Side-chain changes in an antibody against a HigB family toxin

The target was a bacterial HigB family toxin from a type II toxin-antitoxin system: MHVISRRKLNEFAERYPETKSALKEWYQKMKTGQFQSIAALRTIFPSADKVGKMTVFNIGGNKIRLIAAIHYNRQKIYIREVLTHAEYDKNKWKE

The starting binder was an antibody Fv: VH: EVQLVQSGAEVKKPGSSVKVSCKASGGRFSSSIYSWVRQAPGQGLEWMGVIDVLLDDTNYAQKFQGRVTITADESTSTAYMELSSLRSEDTAVYYCARLKVSNYALAYWGQGTLVTVSS VL: NFMLTQPHSVSESPGKTVTISCTRSSGSITADPLQWYQQRPGSAPTTVIYEDTKRPSGVPDRFSGSIDSSSNSASLTISGLKTEDEADYYCQSLDFDLMIMVFGGGTKLTVL

Here is the predicted structure of the unmutated complex.
Amino acid sequence: MHVISRRKLNEFAERYPETKSALKEWYQKMKTGQFQSIAALRTIFPSADKVGKMTVFNIGGNKIRLIAAIHYNRQKIYIREVLTHAEYDKNKWKE
Amino acid sequence: EVQLVQSGAEVKKPGSSVKVSCKASGGRFSSSIYSWVRQAPGQGLEWMGVIDVLLDDTNYAQKFQGRVTITADESTSTAYMELSSLRSEDTAVYYCARLKVSNYALAYWGQGTLVTVSS
Amino acid sequence: NFMLTQPHSVSESPGKTVTISCTRSSGSITADPLQWYQQRPGSAPTTVIYEDTKRPSGVPDRFSGSIDSSSNSASLTISGLKTEDEADYYCQSLDFDLMIMVFGGGTKLTVL
């Protein structure tokens, strides 16, 4: 799938360098994968969860919350936010 | 302070390959993006390709697709550009540059490496 | 994909103002952030404008960037020209997500 915007991954990794390997692994799997549904996505990312119109990933042993809009028909994934667990729990990412 | 130091000038024969190194100091190499840009004598800047070190992802200008390979070694904080099947028109100064993620600019440039291709 | 076209050369007297254009061939000039680089002879380029209009620390405010959507172009304007401004100037667009960079052909600025 086409991943948009990689900048959010790079910025998060600058703040949290220990997260590099987890972000790289998520990116490579999303880039090379051709997921047609959330069910297909969950075969690779069991923690992927639909929250409203967004999909939330738990990455790096629950250290990272990645929030994305996924357009399965266009094979595009739009990264909306990359957050720590604590930032996500504050719910500021929803509008 | 980010500094980029490139390997020295090289003289190559047509049909051979060249590998230019770009050693970074300062900044965070593992989350960085490096671009390679060349400049033939009296000519403008020509983009060759880029590596995102964080994501281990590359993209090349179509003109160089199949001849250029851009890599990075995190253990030495060094980016590399290898250009194969050299021709006389590949004679140029080769620059590495680091993208500043916050502002989209190639904010840090190496000193350049002259590669001369002659028979 | 697209090209960035610059004039080959411009010249102006010290103390005057010069404008260097950068015209995009297809797609909107506003689609991708646009940078300007200065290159003196024998030296690597340095950034004078990033994200269309912003100056890095240390770049004088007599350097300014602008976008004109109607002509699909960007401009670098240098006021109060000094002899040290004599250099080659390049515009550049970056599609960060596709990792595609496009450079203009460059403009030689002569300060007479």

The site spanned a short strand, H2 to S5, and a helical surface from R6 to K31. It was rich in positive side chains (R6, R7, K20, K24 and K31), with L9, A13 and Y27 offering nonpolar surface. Target residues carry no prefix here, while H: and L: mark the antibody's heavy and light chains, each numbered sequentially. All structures and binding outcomes were computed, and none was checked by experiment. Each variant was built on and compared with the current lead, initially the starting antibody.

The first variant combined H:L55Q and H:V101D. In CDR-H2, H:L55 lay against R6, L9 and Y27 and made a backbone hydrogen bond to Q28. In CDR-H3, H:V101 touched N10 and bonded to R7 through its backbone. Computed binding went down sharply. No reliable pose emerged, but replacing two hydrophobic side chains with polar ones probably cost packing.

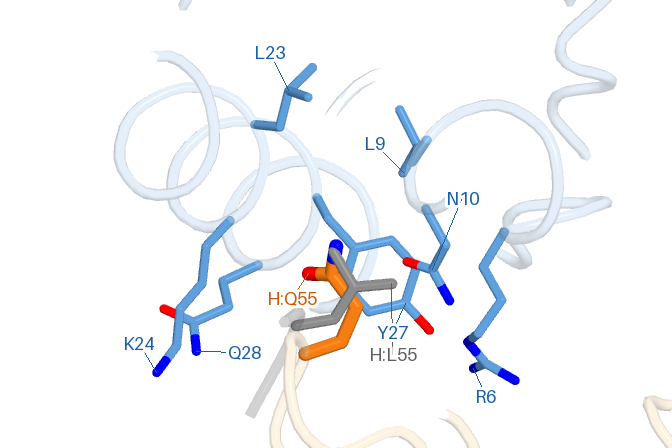
H:L55Q near R6, L9, Y27 and Q28, with the old side chain gray, the new one orange and target residues blue. Throughout, dashed lines are the polar contacts of just the one model drawn; only those that persist from model to model count as bonds in the text.

H:L55V alone shortened the leucine that met R6, L9 and Y27. This variant was a poorer predicted binder, and its placement was uncertain. Valine is hydrophobic but branches closer to the backbone, so it may have lacked the necessary reach.

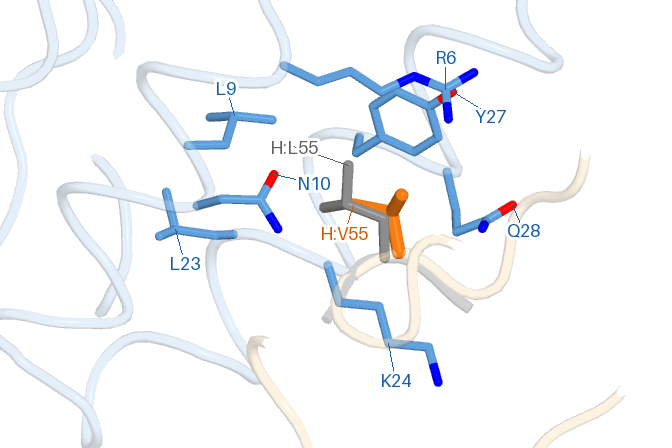
H:L55V beside target residues R6, L9 and Y27.

Next came H:D52R with L:M99D. H:D52 in CDR-H2 formed a salt bridge with R6 and a hydrogen bond to N10, while L:M99 in CDR-L3 rested on R6. The pair was predicted to be deleterious. New contacts could not be assigned, though an arginine facing R6 would plausibly turn attraction into repulsion.

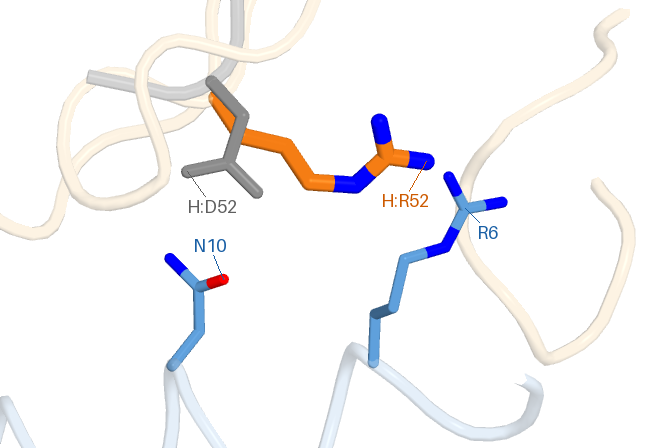
H:D52R with target residues R6 and N10.

Another variant paired H:S31M with L:D97I. The CDR-H1 serine only grazed N10, A13 and E14, whereas the CDR-L3 aspartate touched S5 and made two hydrogen bonds with R6. Computed binding fell steeply, leaving no dependable pose. Isoleucine cannot reproduce aspartate's side-chain bond to the R6 backbone, and methionine may also have crowded the helix.

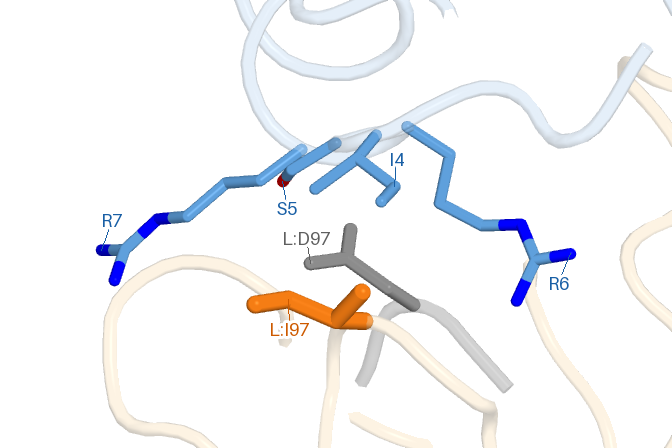
L:D97I alongside I4, S5, R6 and R7.

H:L54Y and H:L55I changed adjacent CDR-H2 leucines, the first touching N10, A13 and K20, the second R6, L9 and Y27. The result was expected to be a weaker binder. Its geometry was unresolved, but tyrosine's bulk or isoleucine's different branching may have spoiled the fit.

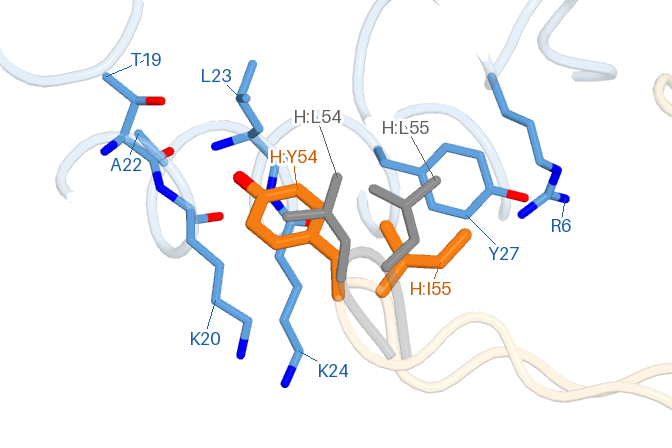
H:L54Y and H:L55I laid onto the current lead's pose, near R6, K20, L23 and Y27.

H:L55T put a small polar residue in place of the leucine contacting R6, L9 and Y27. It was predicted to be strongly deleterious and gave no trustworthy pose. Threonine resembles valine in shape, so its larger penalty suggested that polarity added to the cost of a short side chain.

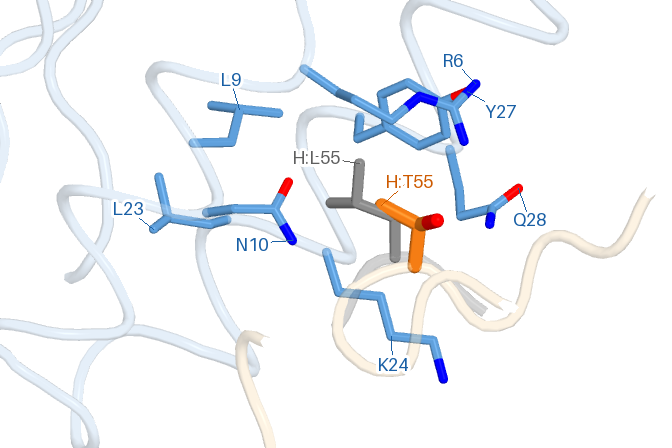
H:L55T among R6, L9, Y27 and Q28.

H:D57P replaced a CDR-H2 aspartate that formed salt bridges with R6 and K31 and both touched and hydrogen-bonded to Y27. Computed binding dropped greatly. The complex could not be modelled with confidence, but proline offers no charge for those bridges and may also have distorted the loop.

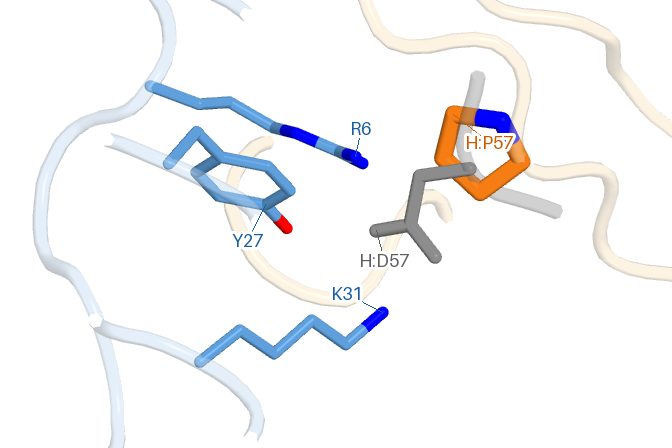
H:D57P with R6, Y27 and K31.

H:R28K was then combined with L:M99L. The CDR-H1 arginine lay against P17, and the methionine against R6. This variant was a better predicted binder and became the current lead. H:K28 only brushed E14, L:L99 kept the R6 contact, and L:F96 gained a backbone hydrogen bond to R6. Leucine may have helped CDR-L3 settle, although neither mutation was tested alone.

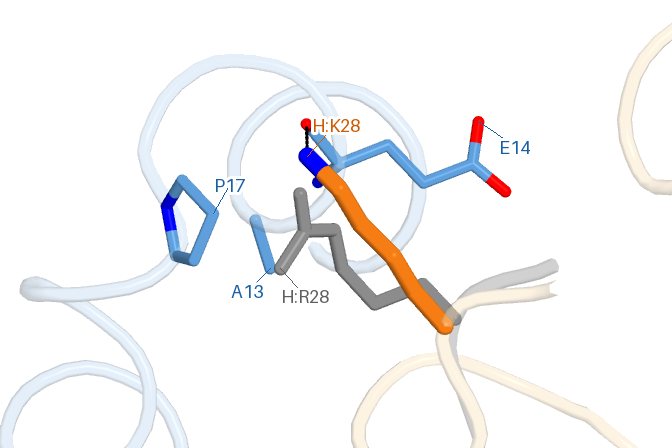
H:R28K near A13, E14 and P17.

In CDR-H3, H:V101I came with H:Y104R. The valine now touched R7, N10 and E11, and the tyrosine leaned on R7 and hydrogen-bonded to it. Computed binding went up, and both mutations were carried forward. H:I101 retained the backbone bond to R7 and contacted N10, E11 and E14, so its extra carbon may have covered more of the helix. H:R104 still touched R7, despite bringing like charges together.

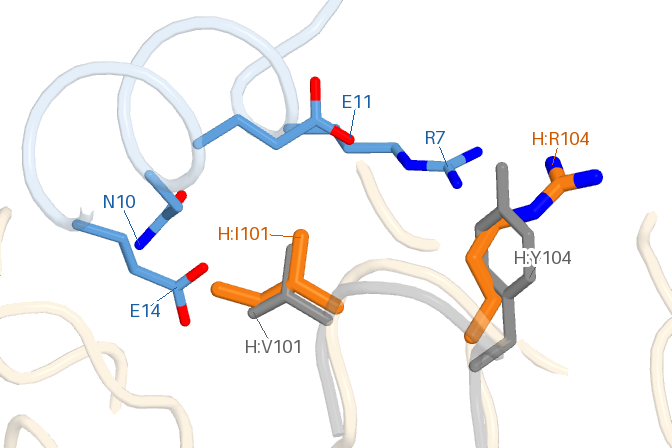
H:V101I and H:Y104R with R7, N10, E11 and E14.

L:F96I exchanged a CDR-L3 ring that contacted R6 and R7 for a smaller, branched side chain. The mutation was predicted to be beneficial and joined the current lead. L:I96 kept the packing and backbone bond with R6 but no longer touched R7. Elsewhere, L:D97 gained a hydrogen bond to S5, and H:I101 lost its E14 contact. Less bulk perhaps let the loop sit better against the strand.

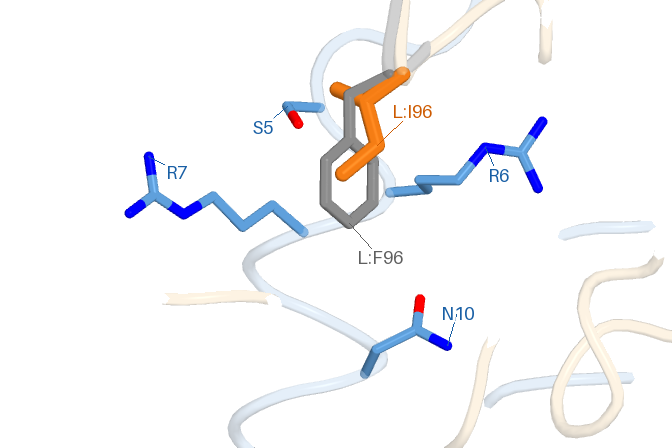
L:F96I beside S5, R6, R7 and N10.

The next variant carried H:D57K and H:I101V. The aspartate bridged R6 and K31, and the isoleucine lay against R7, N10 and E11. This design was expected to be a much weaker binder and had no reliable pose. Since earlier leads had accommodated valine, the likelier cause was lysine's positive charge between two positive target residues.

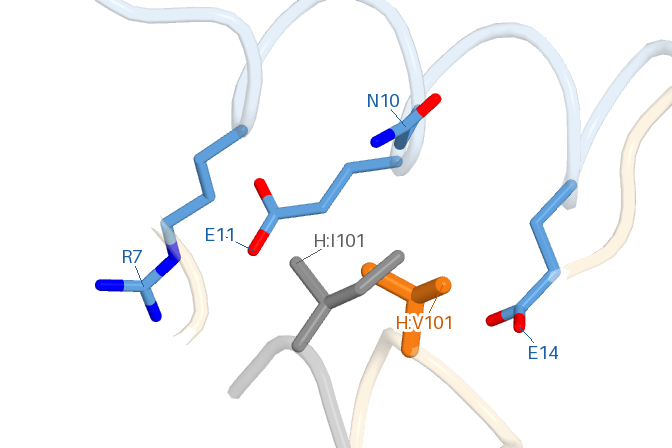
H:I101V near R7, N10, E11 and E14.

H:I33N was paired with H:L54F. H:I33 in CDR-H1 made only glancing contact with R6 and N10, while H:L54 sat against L9, N10, A13 and K20. Computed binding went down by a wide margin. H:F54 kept those neighbours and added L23, but H:N33 had no stable target contact. H:S31 also lost the backbone bond to N10 and the packing on A13 and E14 that it had in the current lead. Either mutation could have displaced CDR-H1, outweighing the added contact.

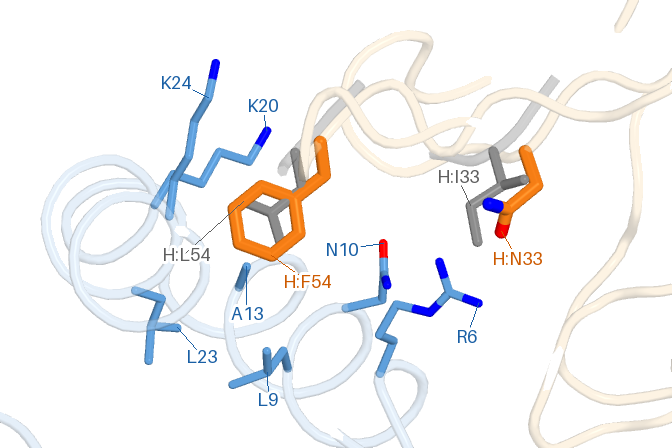
H:L54F and H:I33N with R6, L9, N10, A13, K20 and L23.

H:R104Y restored tyrosine in place of the arginine lying against R7. The change was predicted to be roughly neutral, and the current lead kept arginine. Tyrosine regained its hydrogen bond to R7, while L:E51 in CDR-L2 lost a salt bridge to the same residue, possibly an even trade. This hinted that H:V101I had supplied the earlier CDR-H3 gain.

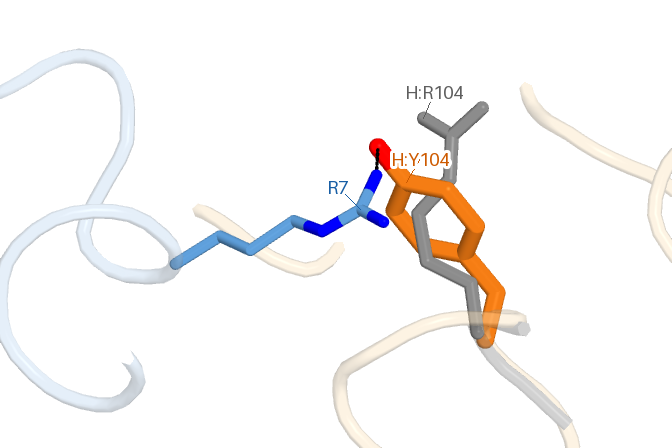
H:R104Y next to target residue R7.

H:L54I and H:D57K altered the leucine touching L9, N10, A13 and K20 and the aspartate linking R6, Y27 and K31. Together they made a far poorer predicted binder, with no clear placement on the target. Charge reversal was again the likely problem, though isoleucine's share could not be separated.

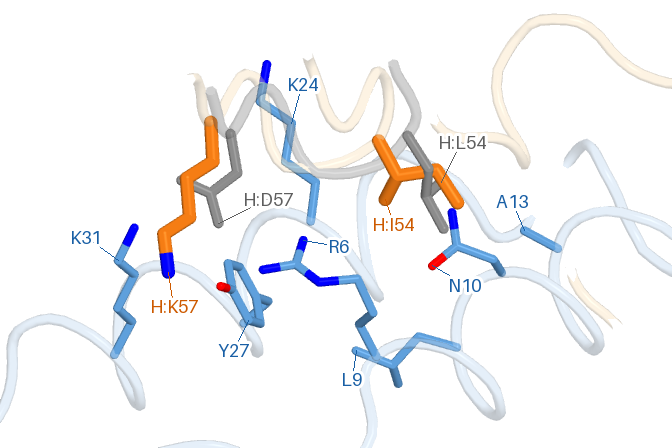
H:L54I and H:D57K laid onto the current lead's pose, near R6, L9, A13, Y27 and K31.

H:S31G was tried with H:L55Q. The serine touched A13 and E14 and bonded to N10 through its backbone, and the leucine still met R6, L9 and Y27. The combination was predicted to be highly deleterious, and its contacts remained uncertain. A polar replacement for H:L55 again seemed unsuitable, while glycine may have loosened CDR-H1.

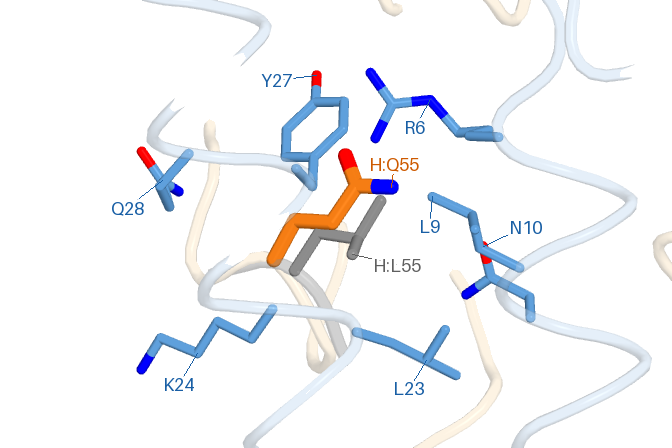
H:L55Q laid onto the current lead's pose, beside R6, L9, Y27 and Q28.

The best design overall carried H:R28K, H:V101I, H:Y104R, L:F96I and L:M99L. It was a far better predicted binder than the start, with a confidently modelled interface.

Its sequences were: VH: EVQLVQSGAEVKKPGSSVKVSCKASGGKFSSSIYSWVRQAPGQGLEWMGVIDVLLDDTNYAQKFQGRVTITADESTSTAYMELSSLRSEDTAVYYCARLKISNRALAYWGQGTLVTVSS VL: NFMLTQPHSVSESPGKTVTISCTRSSGSITADPLQWYQQRPGSAPTTVIYEDTKRPSGVPDRFSGSIDSSSNSASLTISGLKTEDEADYYCQSLDIDLLIMVFGGGTKLTVL

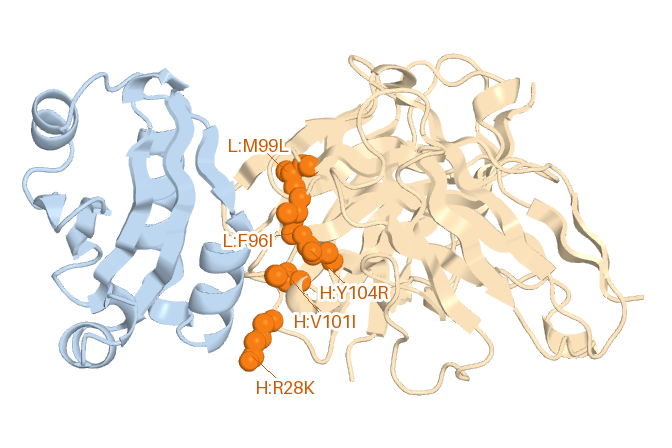
The whole final complex, with the target pale blue, the binder pale orange and side chains that differ from the start as orange spheres.

Against this target, the predictions favored an acidic CDR-H2 built around two leucines. H:D52 and H:D57 paired with R6, H:D57 also reached K31, and H:D56 and the framework residue H:E74 met K24 and K20, respectively. Leucine suited H:L55, against L9 and Y27, better than the shorter or polar replacements tried. Support for H:L54 and H:D52 came only from paired mutations.

In CDR-L3, the predictions favored aliphatic L:I96 and L:L99 against R6, with L:D97 hydrogen-bonding to S5 and R6. In CDR-H3, they leaned toward H:I101 along R7, N10 and E11, and accepted either H:R104 or H:Y104. They argued against positive charge in place of the aspartates facing R6, proline at H:D57, shorter or polar residues at H:L55, and changes that pull H:S31 away from the helix.